Mutating a nanobody against a DUF2442 domain protein

The target was a DUF2442 domain-containing protein from Comamonadaceae.

Target sequence: MTETRPLLPRVTKVKTLDNFELLLEFKDGAVKSFDVKPYLEFPAFQRLKVGGMFAKAHVSHGTVVWDDMLDLAPETLYLKGVAHAGLPPMNQT

Starting nanobody, numbered sequentially along the chain: QVQLVESGGGLVQAGGSLRLACIASGRTSDIIARAWFRQAPGKEREFVAAIIEVLRGPYYGESVKGRFTISRDNAKNTVYLQMNRLKPEDTAVYFCAAYVLVIDYYGNSGSEEFWGQGTQVTVSS

The predicted pose of the binder on its target:
Amino acid sequence: MTETRPLLPRVTKVKTLDNFELLLEFKDGAVKSFDVKPYLEFPAFQRLKVGGMFAKAHVSHGTVVWDDMLDLAPETLYLKGVAHAGLPPMNQT
Amino acid sequence: QVQLVESGGGLVQAGGSLRLACIASGRTSDIIARAWFRQAPGKEREFVAAIIEVLRGPYYGESVKGRFTISRDNAKNTVYLQMNRLKPEDTAVYFCAAYVLVIDYYGNSGSEEFWGQGTQVTVSS
């Protein structure tokens, strides 16, 4: 089986929400939220609980990054994110 | 709800290699991370390697970085730990773990951990 899956959209914008959720815009215009709480018990994520570090999330190379150790898989964000139907892209303030 | 079975441990000379496998069964669709830990006699359990679904790449403990590689075969529900350039200090019981998404009593999301029974790795000098 050599069938390739379609390329999944990259993340173009991120906004942090309360309670460790991310609001994401993807290149195809989709807007989704992603819950980071299940991951906070892992050592790599624990520093996000402290000092406003979670709010420092930013887009780099098509995904959400906090630093070199926390570089999220955009495929996971897209496939497991919760769609927000009817919401405008975040580049509209 | 998840059962884990390790295999591939054994005796190996320093400088050698071993490949561990961890097969998951049961309700595997909610697994959000797979990991390897190790515990030498008289020491605390030490993190070795993990694949966390939300991270782009694997994560390694500093003492094994560059020598060990974690990988997965989703069709077989299996993660592997390729251990190269083994040292006597790597001697330990190696445990695999799986972390499963759950909603707690208050409606908050979190994870539940499941462990295998362990496989012995012994590296002789």

All structures and effects on binding described here were computed predictions, presumably reasonable estimates but never measured.

The first design carried G110L in CDR3 of the nanobody, where glycine had only grazed P38 of the target. Predicted binding was reduced, and the complex could not be modelled with confidence. Glycine takes little room and permits unusual backbone angles, so leucine may have crowded the site or strained the loop. The starting nanobody remained the parent sequence.

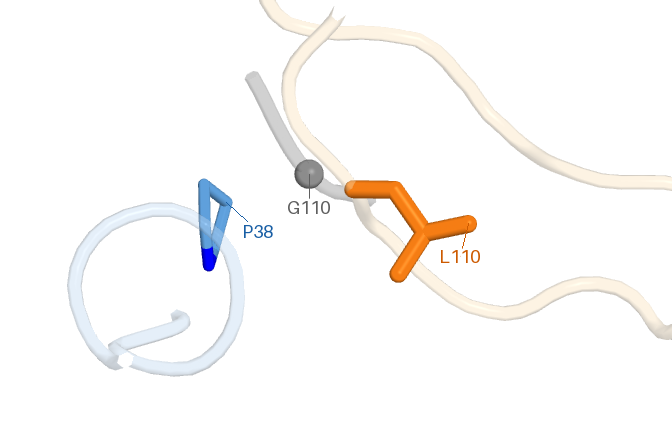
G110L is shown near P38, with the old side chain in gray, the new one in orange and target residues in blue. Here and below, any dashes link polar atoms that lie close in one sampled model; only those that persist from model to model count as bonds in the text.

L55A shortened a CDR2 leucine that had rested against target residues F45 and L70. This design was expected to be a stronger binder. Alanine kept the contact with F45 and gave up L70, which suggested that a methyl group was enough here and that the larger side chain had fitted awkwardly. L55A was carried forward in the parent sequence.

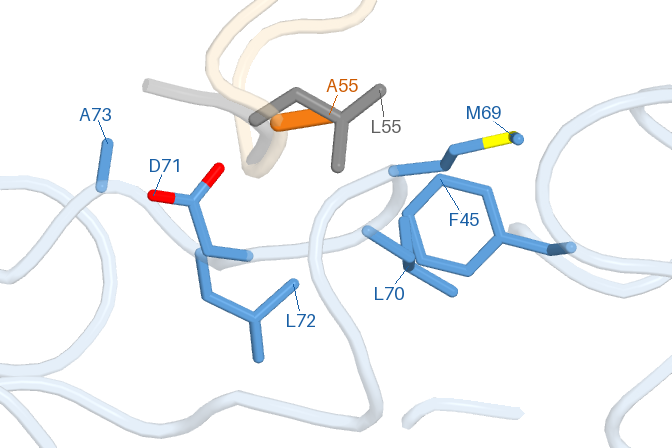
L55A is shown with target F45 and the stretch from M69 to A73.

The next design combined R56I in CDR2 with S109D in CDR3. R56 had lain against target D71, forming a salt bridge and a backbone-to-backbone hydrogen bond with it, while S109 had hydrogen-bonded to target D35. Predicted binding fell sharply, and no reliable pose emerged. Isoleucine could not form the salt bridge, and the new aspartate would have faced a like charge in D35. Either could have been responsible, and neither was kept.

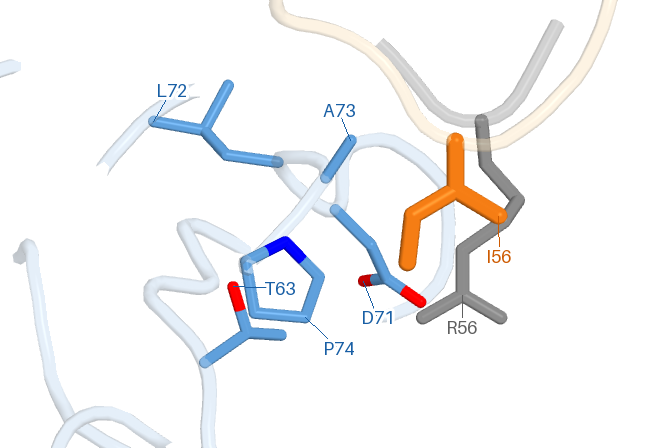
R56I is shown with target T63, D71, L72, A73 and P74.

S29E in CDR1 was paired with I52M in CDR2. S29 had made only glancing contact with target K80, whereas I52 had nestled among the target's aromatic residues Y39, F42 and F45. The result was a much weaker predicted binder with an uncertain placement. Methionine is hydrophobic too, but it is longer and more flexible, and it may have filled this site less well than the branched isoleucine. An effect of S29E could not be excluded.

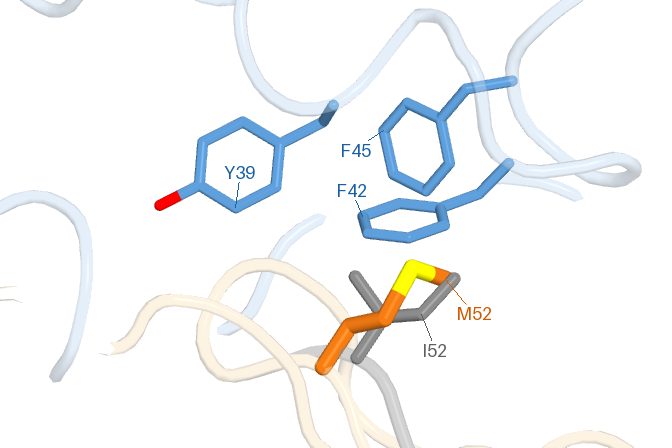
I52M is shown among target Y39, F42 and F45.

A33L and E53K were then made together. A33 in CDR1 had touched target F42. E53 in CDR2 had leaned on target T76, with a backbone hydrogen bond to it, and had formed a salt bridge with target K80. Predicted binding was greatly reduced, leaving no trustworthy structure to inspect. The charge reversal probably set lysine against lysine, and leucine may also have been too bulky beside F42.

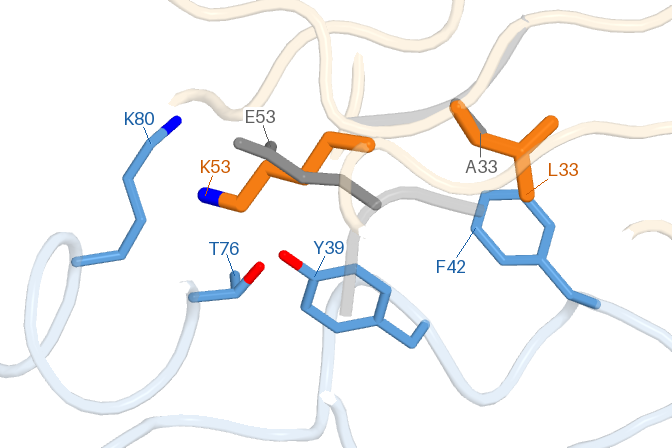
E53K and A33L are overlaid on the parent pose with target Y39, F42, T76 and K80.

Two CDR3 mutations, Y99F and L101W, followed. Y99 had sat against target F42, and L101 against target P38. This design was expected to bind far more weakly, and its position on the target was unresolved. Tryptophan may not have fitted the space that leucine occupied. Phenylalanine retained the ring but lacked the hydroxyl of tyrosine, a loss whose cost could not be judged separately.

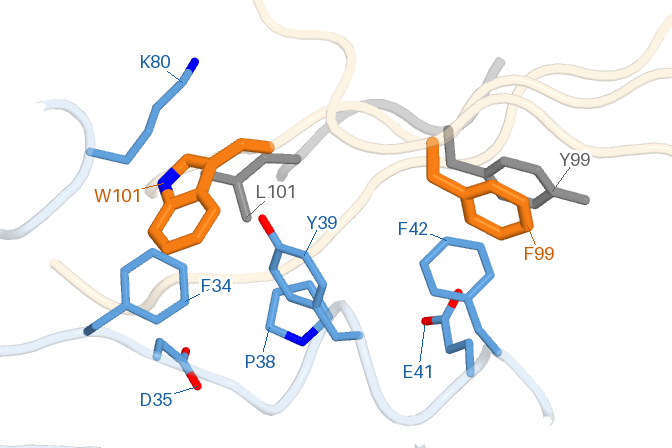
L101W and Y99F are shown with target residues including P38, Y39, E41 and F42.

Y99M and S109P altered the tyrosine beside target F42 and the serine that hydrogen-bonded to target D35. A large drop in predicted binding followed, again without a dependable pose. Methionine offered no flat ring to F42, while proline removed the serine hydroxyl and restricted the backbone, so both were plausible causes.

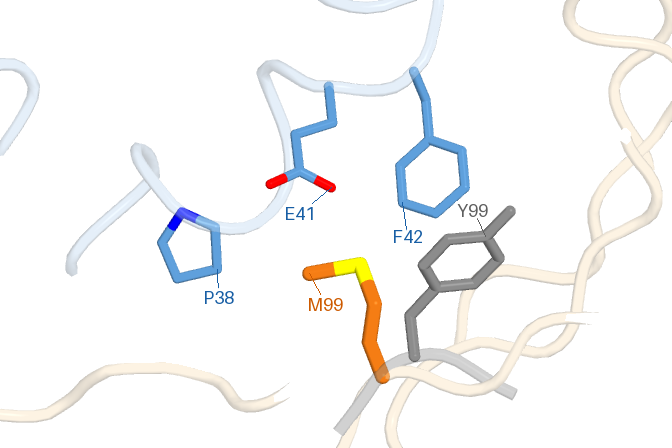
Y99M is shown with target P38, E41 and F42.

In another design, S29F replaced the serine on the fringe of target K80, and I52P replaced the isoleucine lying among target Y39, F42 and F45. Predicted binding was much reduced, and no convincing complex was obtained. Proline would have covered less of the aromatic patch and might have distorted CDR2, although the large phenylalanine could also have contributed.

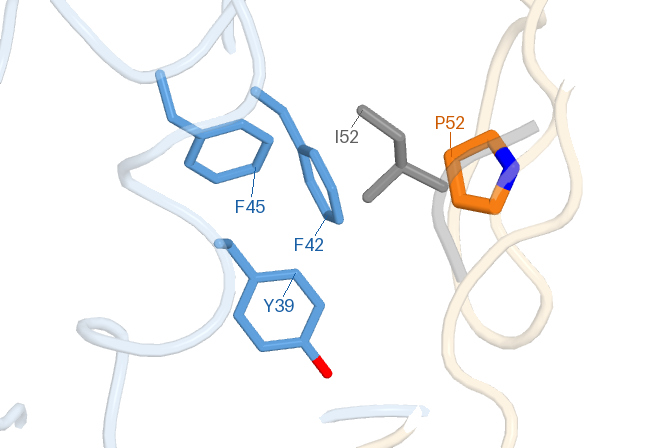
I52P is overlaid on the parent pose with target Y39, F42 and F45.

I32V and I52L changed two isoleucines that shared target Y39 and F42. I32 in CDR1 had also reached target P38, and I52 target F45. The pair was expected to give a far weaker binder, and its binding mode was left in doubt. Valine is one carbon shorter than isoleucine, and leucine branches at a different atom. That such conservative mutations together cost so much suggested that this patch selected for shape as well as hydrophobicity.

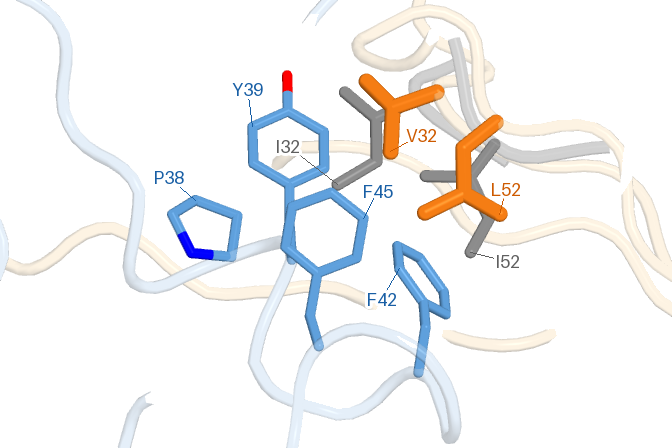
I52L and I32V are shown with target P38, Y39, F42 and F45.

V54A was combined with Y99I. V54 in CDR2 had been surrounded by target F34, Y39, F45, L72 and T76, with its backbone hydrogen-bonded to that of target A73, and Y99 had contacted target F42. Predicted binding was severely reduced, with no well-defined pose. Alanine probably left the hydrophobic pocket underfilled, and isoleucine may have been a poor substitute for the tyrosine ring. The parent sequence still differed from the start only by L55A.

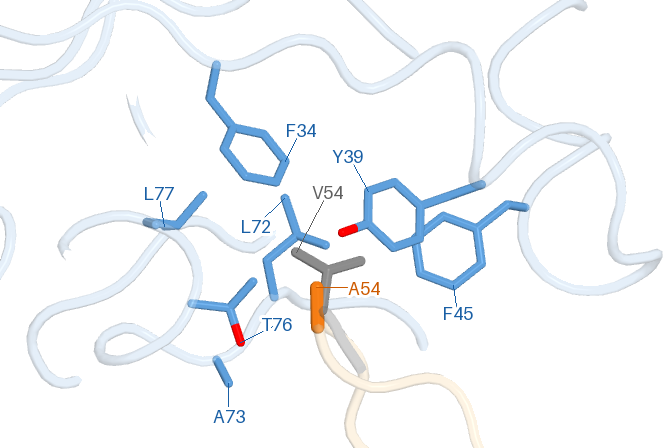
V54A is shown with target F34, Y39, F45, L72, A73, T76 and L77.

E53D and S111T came next. E53 had engaged target T76 and K80, while S111 in CDR3 had only brushed target P38 and E41. Predicted binding was improved. D53 preserved the interactions with T76 and the salt bridge to K80, and it added both close contact and a hydrogen bond with target Y39. T111 settled against P38 and hydrogen-bonded to E41, and the nanobody's V54 now reached target L77. The shorter acid may have suited the space between Y39 and K80, but either mutation could have supplied the gain. Both entered the parent sequence.

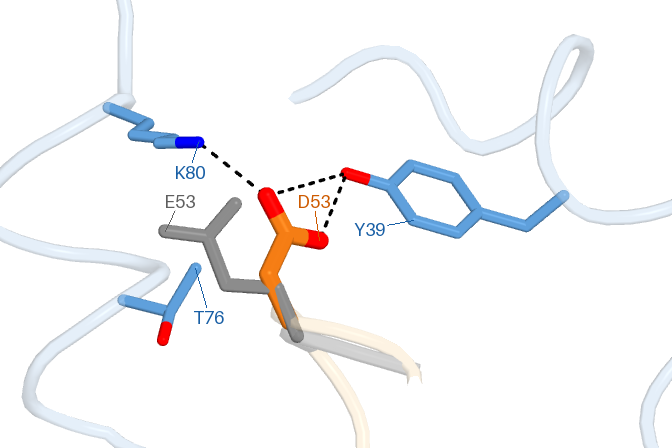
E53D is shown with target Y39, T76 and K80.

I32D was made together with the reversion A55L. I32 had covered target P38, Y39 and F42, and A55 had touched target F45. The design was expected to be a much weaker binder and could not be placed reliably. Leucine had already proved less favorable than alanine at position 55, but it had allowed a defined complex in the starting nanobody. Putting a charge against a largely nonpolar surface at position 32 was therefore the likelier main cause.

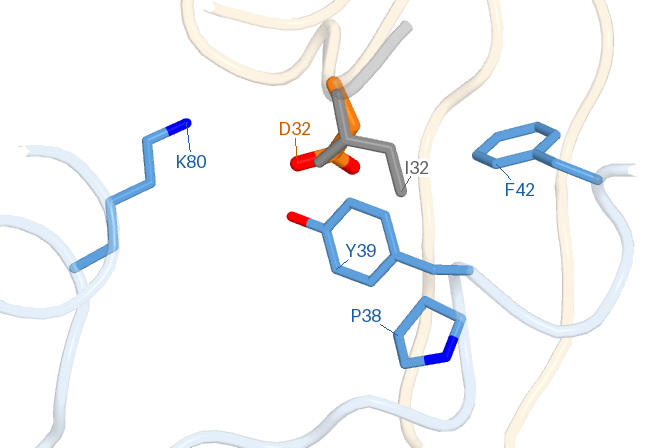
I32D is overlaid on the parent pose with target P38, Y39, F42 and K80.

G57S in CDR2 was paired with the reversion T111S. G57 had made no consistent contact with the target, whereas T111 had contacted target P38 and hydrogen-bonded to target E41. Predicted binding was greatly improved. S57 also stayed out of steady contact, S111 merely skimmed P38, and the contact between the nanobody's V54 and target L77 disappeared, so the contacts did not explain the gain. Serine at position 57 may have steadied the CDR2 backbone, though it was never tested alone. This design became the parent sequence.

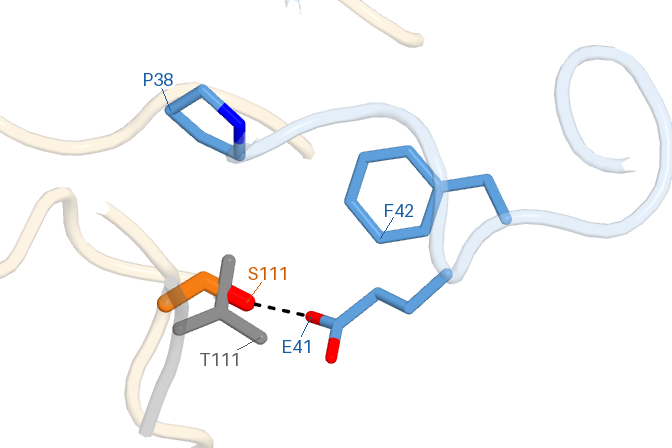
T111S is shown with target P38, E41 and F42.

The following design carried I32V and D53M. I32 had lain on target P38, Y39 and F42, and D53 had linked target Y39, T76 and K80 through hydrogen bonds and a salt bridge. Predicted binding dropped steeply, and the pose became uncertain. Methionine could not reproduce the polar interactions of the carboxylate. I32V had also appeared in an earlier design with much reduced predicted binding, so it may have shared the blame.

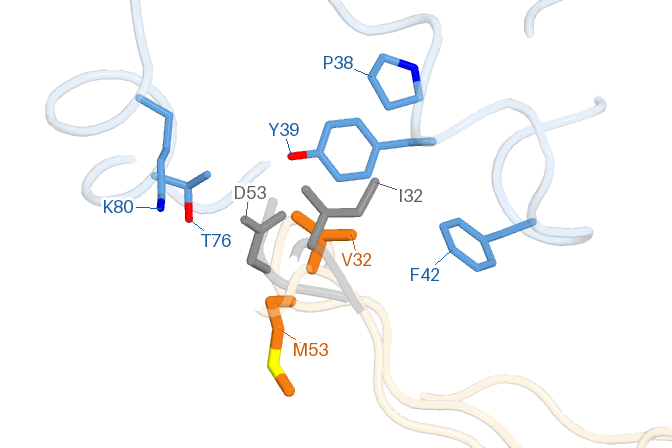
D53M and I32V are shown with target P38, Y39, F42, T76 and K80.

R56Y was tested alone. The arginine had held target D71 through side-chain contact, a salt bridge and a backbone hydrogen bond, while lying near the like charge of target R10. A weaker binder was predicted. Tyrosine retained the backbone bond and the contact with D71, and it also reached target P74, but the salt bridge was gone. The charge pair was apparently worth more than the added contact and the relief from R10, and arginine was retained.

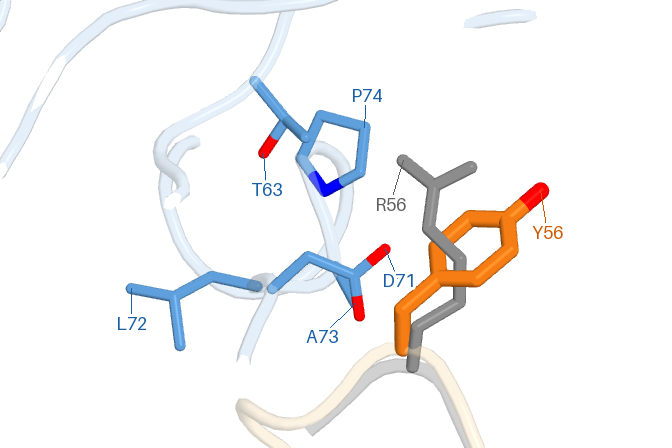
R56Y is shown with target T63, D71, L72, A73 and P74.

S29D and S111H replaced two peripheral serines, of which S29 had no lasting target contact and S111 had just grazed target P38. Predicted binding was essentially unchanged. D29 likewise made no steady contact, while H111 hydrogen-bonded to the backbone of P38 and met target F42. Any benefit from these contacts may have been offset by other costs, and neither mutation was adopted.

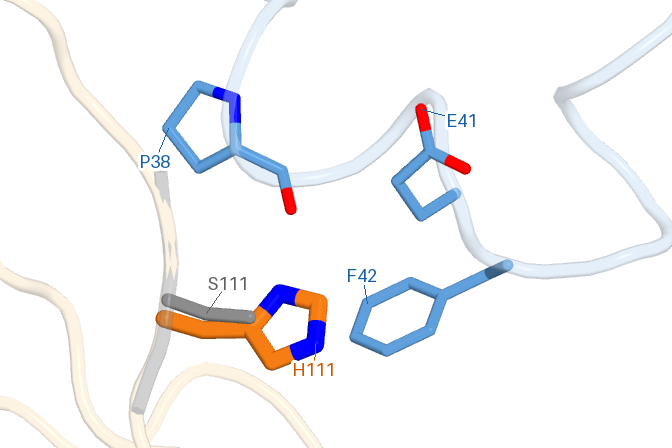
S111H is shown with target P38, E41 and F42.

The best design overall carried E53D, L55A and G57S. It had a confidently modelled interface and was expected to be a much stronger binder than the starting nanobody.

Final sequence: QVQLVESGGGLVQAGGSLRLACIASGRTSDIIARAWFRQAPGKEREFVAAIIDVARSPYYGESVKGRFTISRDNAKNTVYLQMNRLKPEDTAVYFCAAYVLVIDYYGNSGSEEFWGQGTQVTVSS

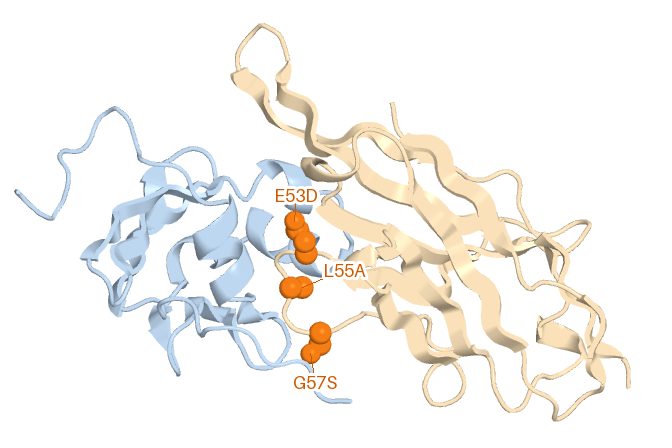
The final complex is shown with the target in pale blue, the nanobody in pale orange and the side chains that differ from the start as orange spheres.

The predictions favored a close hydrophobic fit to the target surface formed by P38, Y39, F42 and F45. On the nanobody, this meant isoleucines at 32 and 52, valine in the pocket at 54, tyrosine at 99, leucine at 101 and small alanines at 33 and 55. Around this core they favored an acid at 53 facing target K80, with aspartate also reaching Y39, arginine at 56 facing target D71, and serine at 109 facing target D35. CDR2 backbone hydrogen bonds to target D71 and A73 completed the interface. Glycine was preferred to leucine at 110, and the best design had serine at 57, while extra contacts at 111 brought no consistent benefit. The predictions argued against losing either salt bridge, placing charge on the aromatic patch, or changing the size or branching of the final core side chains, although most of that evidence came from paired mutations whose separate effects remained unknown.